The target was a gamma-butyrobetaine hydroxylase-like N-terminal domain-containing protein from Caldilineaceae.

Target sequence: MTTNPGARPQEITINRAASVMRILWLDGHASEFPLRWLRANCPCATCREERRAATMAVADPLRLTATPPPSTEVMGAEFVGQYAIRLTWSDGHATGIFPFAALRACCPCSTCNPEGMPSLVID

Starting binder sequence: QSFLEILKRLFEKGYYEDAIEFLLEHQRLSGSAAAQREFLSRLSKKDRKKFIRINAASPMPIKLRPGQGPSYNEAYARVLKKYEKRVILKKLQ

Structure prediction before any mutation:
Amino acid sequence: MTTNPGARPQEITINRAASVMRILWLDGHASEFPLRWLRANCPCATCREERRAATMAVADPLRLTATPPPSTEVMGAEFVGQYAIRLTWSDGHATGIFPFAALRACCPCSTCNPEGMPSLVID
Amino acid sequence: QSFLEILKRLFEKGYYEDAIEFLLEHQRLSGSAAAQREFLSRLSKKDRKKFIRINAASPMPIKLRPGQGPSYNEAYARVLKKYEKRVILKKLQ
């Protein structure tokens, strides 16, 4: 559990109509994360490996695979301990655990990340 | 369990908006998706796909607040009673 109130959520709202997850932090700051960004940055081992493999597929055209794009529709969410949120996507993907400290570091507002949204880094 | 029984009845009777609303209220109060996972595990493949499609298409927001676990406190009792009544009232209509 982080001791930083800026990385401790007070309330989380996944607005499915607007396709964003909003986190109100205990320090009063609010972050809005597009669901597409969350899916593209899913931190589970499978998704990290798939991103690495996709990079290699572009470099080697003989390794082309036909895979459907990942779902960006969320159908469920739950806390993992007090440190993270797990999302359940409509394609059945539910292995991504998003630590709040990592999400806070990636807050897309101009104060937190004036150069735009970084990639999610878990370590 | 009353939650799973009410949810099953709502889904079986085709009250899908009520079923999703009820599920989301439970997730909001509990902070957990365990009940959703158990409900899905009890469905046939056909019904599971149908439930997933309906839930994913719902515009209703998913809201969570930390420190709220599952309980049969007054808020839970009120939510359970509300949706039990909806099953009864829609049956009579």

All structures and binding effects described here were computed predictions, not measurements.

## Variant 1

M60Y+K63A changed a binder loop and the adjoining strand. M60 had hydrogen-bonded through its backbone to target R16, and K63 had rested against target T13. For this variant, we expected weaker binding than for the starting design, which remained the running best.

Y60 kept the backbone bond, but A63 only grazed target I12 and T13. Binder G31 also lost its backbone pairing with target F79, and binder L64 and P66 lost contact with target I85 and Q10, respectively. Removing lysine's long aliphatic stem may have loosened the strand, though the tyrosine could also have contributed.

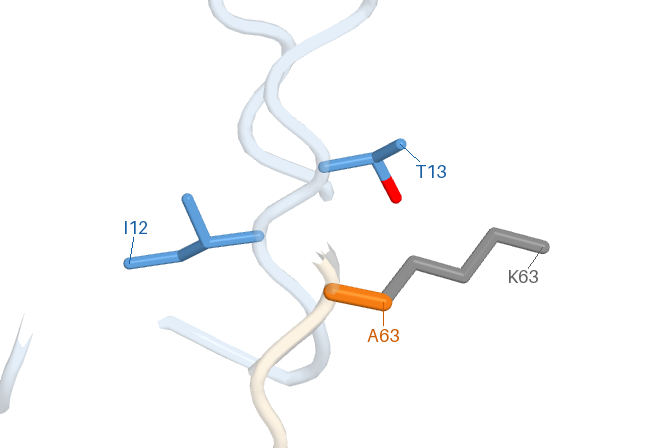
K63A beside target I12 and T13, with the old side chain in gray, the new one in orange and target residues in blue. Throughout, dashed lines are the polar contacts of just the one model drawn; some don't hold up in repeat predictions, and the text doesn't count them.

## Variant 2

In P66A+K82L, the binder's loop proline had lain against target P9, Q10 and F79, while K82 in helix 5 had made no lasting contact. With both mutations installed, the binder was predicted to be superior, and it became the running best.

A66 kept those neighbors and added a backbone hydrogen bond to target Q10, although binder R65 drew away from target E11. Alanine has the amide hydrogen that proline lacks, which plausibly extended the strand pairing. L82 stayed off the interface, but an indirect contribution could not be excluded.

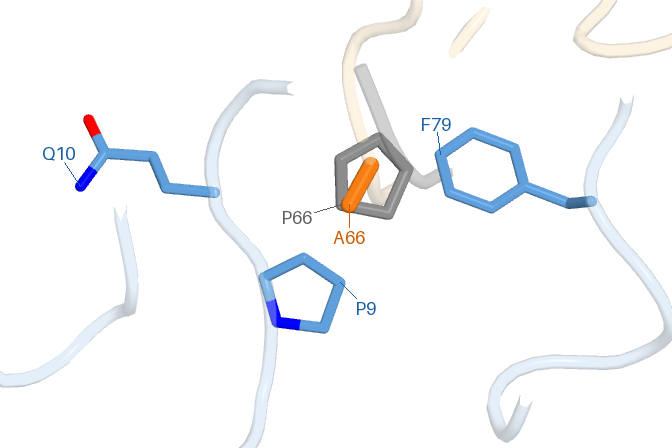
P66A with target P9, Q10 and F79.

## Variant 3

R37N+A56H altered binder helices 3 and 4. R37 had formed a salt bridge with target E78, close to the like-charged target R86, and A56 had touched target E73. Set against the running best, the variant was predicted to bind far more weakly.

H56 gained a hydrogen bond to E73, but N37 no longer engaged the target. Binder S58 lost its bonds to target R16, and binder N55 lost its bond to the target M75 backbone. The missing salt bridge and crowding by histidine were both plausible causes.

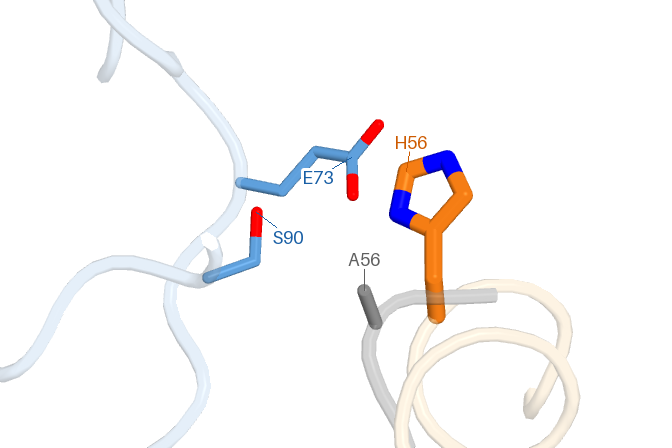
A56H with target E73 and S90.

## Variant 4

K49E+G69L changed binder helix 4 and the loop after the strand, where neither old residue had held a consistent contact. Against the target, this variant was predicted to perform better than the running best, and both mutations were carried forward.

L69 settled against target F79, while binder A66 gave up contact with F79 and target P9. Leucine probably covered the aromatic ring more effectively. E49 remained away from the target, and any effect of its charge reversal could not be separated out.

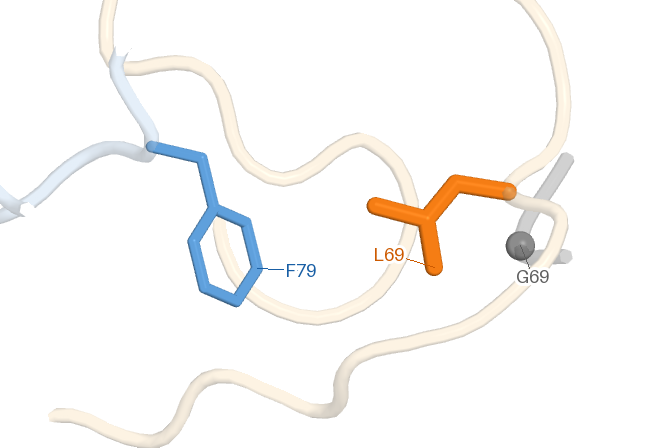
G69L with target F79.

## Variant 5

F22I+H26F replaced two residues in binder helix 2, neither in regular contact with the target. We expected this variant to bind more strongly than the running best, which it replaced.

Neither new side chain engaged the target, and binder N55 lost its hydrogen bond to the target M75 backbone. The contacts did not explain the gain, though better packing within the binder was one possibility.

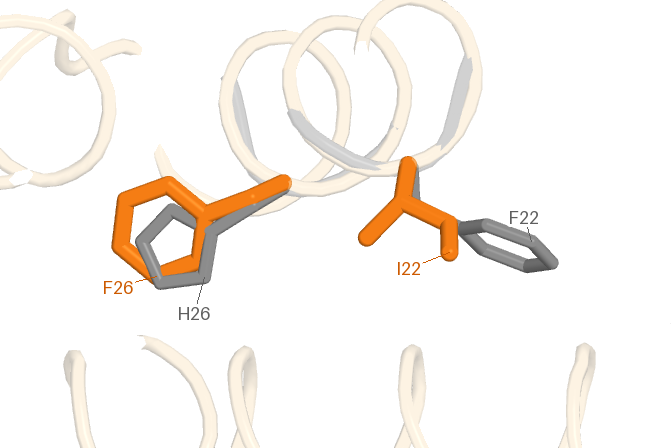
F22I and H26F, with no target residue close enough to be drawn.

## Variant 6

L40R+A56N changed a binder helix 3 leucine that had brushed target M75 and the alanine beside target E73. With these mutations installed, the binder was predicted to be far inferior to the running best.

R40 lay against M75 and N56 hydrogen-bonded to target E73 and S90, while binder Q27 lost contact with target G76. Polar groups must shed water to enter an interface, and the new contacts may not have repaid that cost.

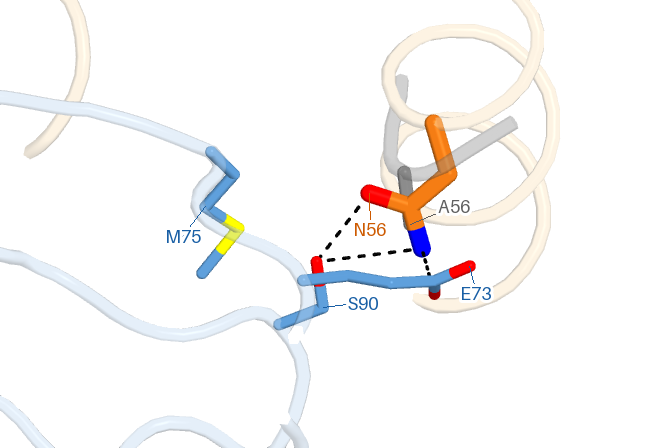
A56N with target E73, M75 and S90.

## Variant 7

In S58T+L64I, the binder's loop serine had hydrogen-bonded to target R16 through both backbone and side chain. L64, on the strand, had paired its backbone with target I12 and nestled among target A77, E78, F79 and I85. Compared with the running best, the variant's predicted binding was far inferior.

No reliable bound arrangement emerged. Both replacements branch at the beta carbon, and bulk so near the backbone may have fitted either site poorly.

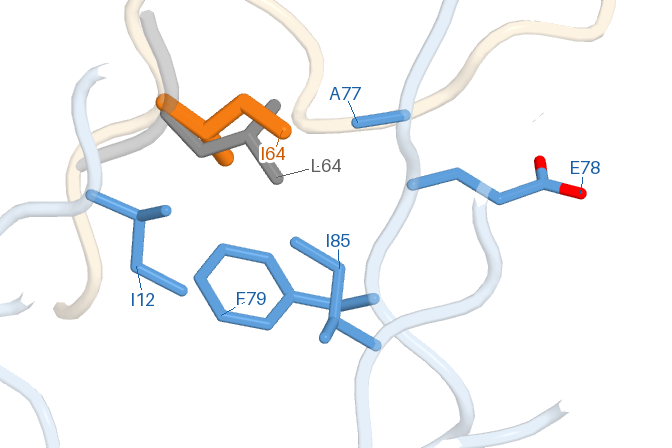
L64I with target I12, A77, E78, F79 and I85.

## Variant 8

G31Y+S32K altered the binder loop before helix 3. G31 had paired with the backbone of target F79, and S32 had skimmed target A77 and E78. The variant was predicted to perform much worse than the running best.

Y31 touched F79 without the backbone bond, and K32 made no sustained contact. Binder A33 lost its bond to E78, and binder Q27 left target G76 and A77. Gains elsewhere, including the restored bond from binder N55 to target M75, evidently did not compensate. The loop probably needed glycine's small size or flexibility to approach so closely.

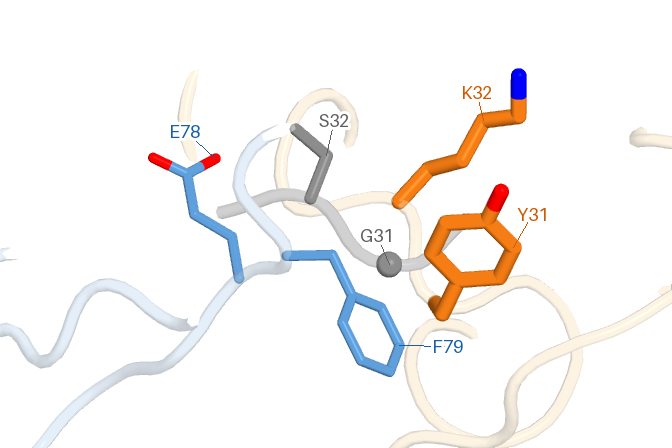
G31Y and S32K with target E78 and F79.

## Variant 9

In I52V+A66L, binder I52 in helix 4 had leaned on target M75 and S90, and binder A66 had touched and backbone-bonded to target Q10. For this variant, we expected binding far weaker than the running best's.

V52 kept its partners. L66 retained the bond and reached target P9, F79 and Q82, and binder R65 regained target E11. These contacts offered no clear explanation, although valine may have filled its site less well, or L66 may have competed with binder L69 for F79.

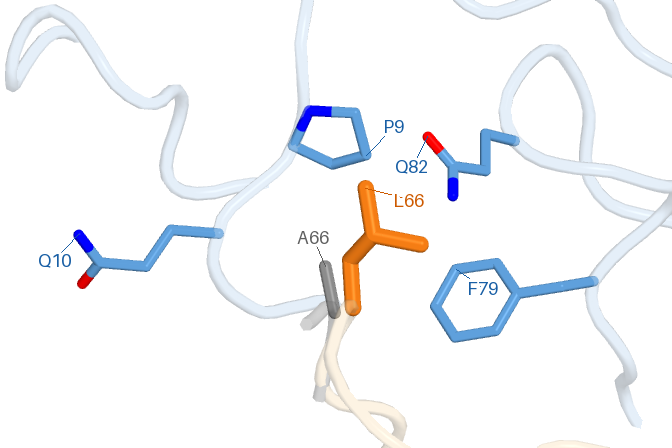
A66L with target P9, Q10, F79 and Q82.

## Variant 10

L24K+G31V replaced a binder helix 2 leucine at the fringe of target R16 and the glycine paired with target F79. With this pair installed, the binder was predicted to be much poorer than the running best.

The complex could not be modelled with confidence. Valine, like tyrosine earlier, may have obstructed the close backbone approach at position 31. Lysine could also have been repelled by R16 or disturbed the binder's own packing.

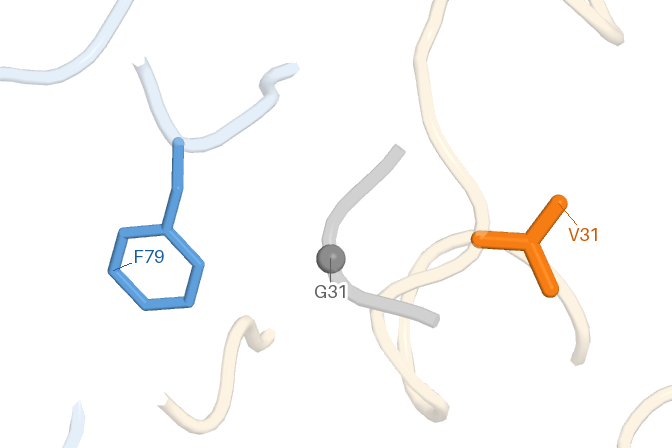
G31V with target F79, shown with the variant laid onto the earlier design's pose.

## Variant 11

A56N+A66L enlarged the binder alanines that had contacted target E73 and Q10, respectively. Set against the running best, the variant was computed to bind far less well.

N56 hydrogen-bonded to E73, and binder R65 again touched target E11. L66 reached target P9, F79 and Q82, but this time lost the backbone bond to Q10. Both mutations had appeared in earlier losing pairs, which suggested a preference for small side chains without isolating either position.

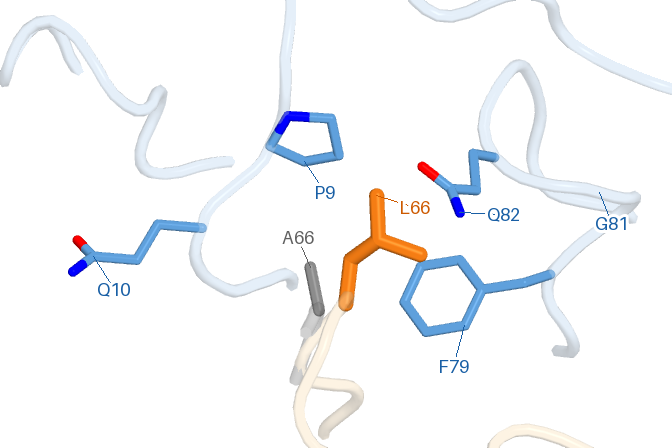
A66L with target P9, Q10, F79, G81 and Q82.

## Variant 12

In P59A+I62L, the binder's loop proline had lightly touched target R16 and A17. I62 had backbone-paired with target I14 and fitted among target I14, R16, V74, M75 and G76. The variant's predicted performance fell far below the running best's.

A59 made fuller contact with R16 and A17. L62 kept the pairing but lost M75, and binder A56 slipped off target E73. The pocket may have preferred isoleucine's shape, or the loop may have depended on proline's rigidity.

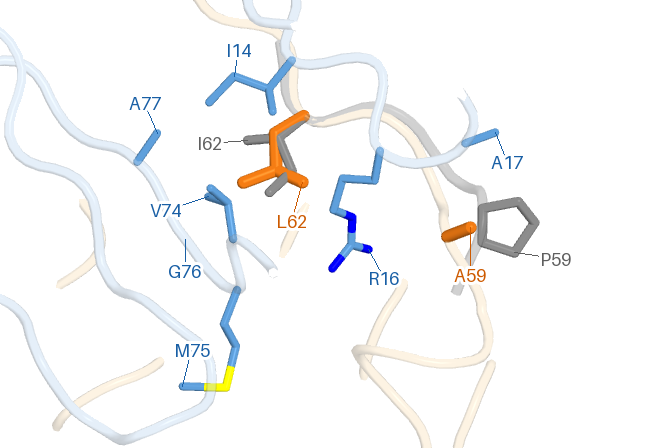
I62L and P59A with target I14, R16, A17, V74, M75, G76 and A77.

## Variant 13

I62T+R65N changed the binder isoleucine in the pocket by target I14 and V74, along with a strand arginine that had only grazed target Q10, E11 and F79. We expected much weaker binding than for the running best.

The prediction gave no trustworthy placement on the target. Threonine kept the branching but put a smaller, polar group in a largely nonpolar site, a likely penalty. Asparagine, which favors strands less, may have added to it.

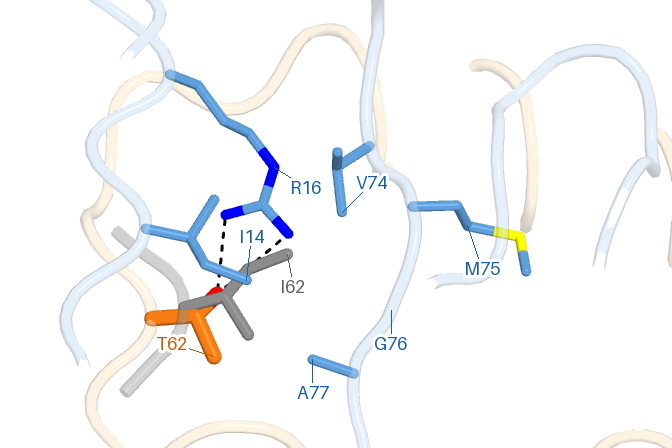
I62T with target I14, R16, V74, M75, G76 and A77.

## Variant 14

L64V+R65L changed adjacent residues of the binder strand. L64 had sat among target A77, E78, F79 and I85, with R65 loosely beside target E11. With these mutations installed, the binder was predicted to be greatly inferior to the running best.

V64 kept the backbone pairing with target I12 but no longer reached E78 or I85. L65 touched E11, while binder L69 lost F79. Together with the isoleucine variant, this suggested that the pocket needed leucine's reach and more distant branch point.

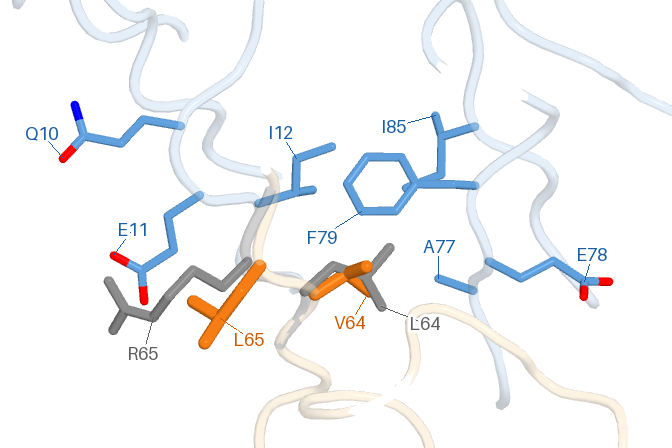
L64V and R65L with target Q10, E11, I12, A77, E78, F79 and I85.

## Variant 15

S58D+L69D replaced the binder serine bonded to target R16 and the binder leucine covering target F79. Against the running best, this variant's modelled binding was far poorer.

No dependable bound structure was obtained. Aspartate might in principle have paired with R16, but it could have disrupted the geometry that serine supported. At position 69, a charge was probably a poor substitute for nonpolar cover.

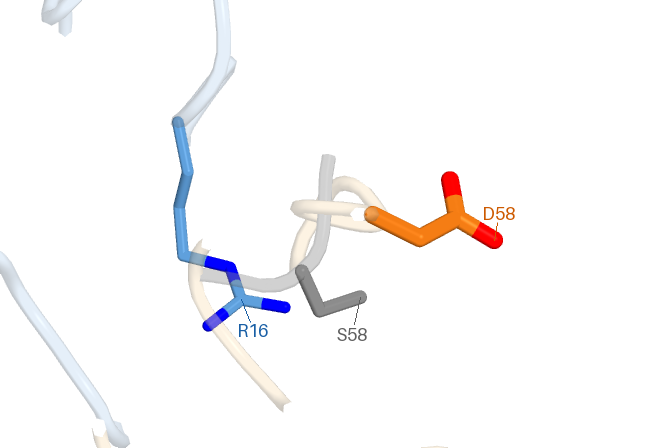
S58D with target R16.

## Variant 16

S58Y+R65F put aromatic rings in place of the binder serine bonded to target R16 and the binder arginine near target Q10, E11 and F79. The variant was predicted to perform far worse than the running best.

F65 rested on E11, but Y58 made only glancing contact with R16. Binder N55 lost its backbone bond to R16, binder I52 left target S90, and binder R37 moved away from target R86. As with threonine and aspartate, replacing serine probably upset the tight hydrogen-bond network around R16.

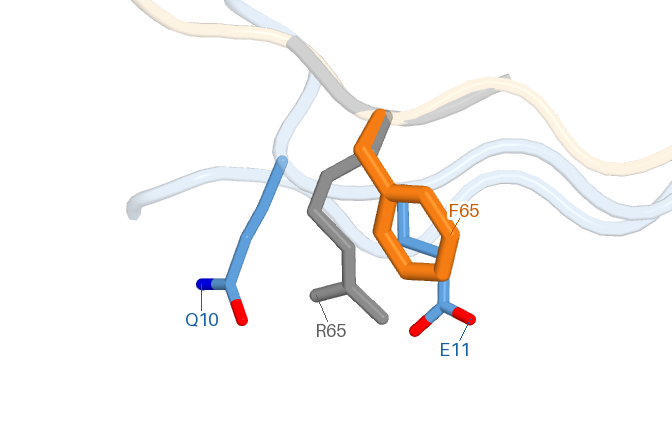
R65F with target Q10 and E11.

## The overall best

Variant 5 was the overall best, carrying F22I+H26F+K49E+P66A+G69L+K82L. It had a confidently modelled interface and was predicted to bind far better than the start.

Final binder sequence: QSFLEILKRLFEKGYYEDAIEILLEFQRLSGSAAAQREFLSRLSKKDREKFIRINAASPMPIKLRAGQLPSYNEAYARVLKLYEKRVILKKLQ

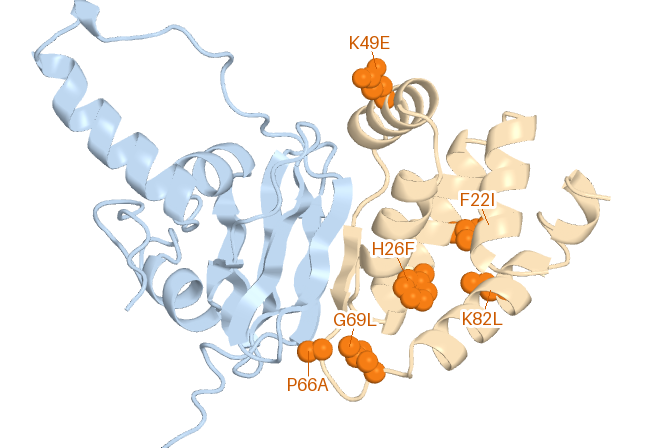
The whole final complex, with the target in pale blue, the binder in pale orange and side chains that differ from the start as orange spheres.

The predictions favored a binder that paired its backbone along the target's strand edge, with I62, L64 and A66 bonding to target I14, I12 and Q10. Isoleucine suited position 62 and leucine position 64, where even close relatives appeared only in losing variants. Small, non-proline A66 and nonpolar L69, covering target F79, completed this stretch.

Alongside it, the models favored binder G31 against the target F79 backbone, with A33 and R37 engaging target E78. Binder Q27 and Q36 bonded to the backbone of target A77 and M75. Binder N55, S58 and the M60 backbone held target R16, while I52 covered target M75 and A56 sat by target E73.

Because mutations came in pairs, these preferences remained inferences. The predictions argued against bulk at binder positions 31, 56 and 66, replacing S58, shortening R37 or K63, and polar or charged groups at 62 and 69. Added contacts often accompanied weaker predicted binding, so the safer course was to preserve the backbone pairing and the fit of the nonpolar side chains.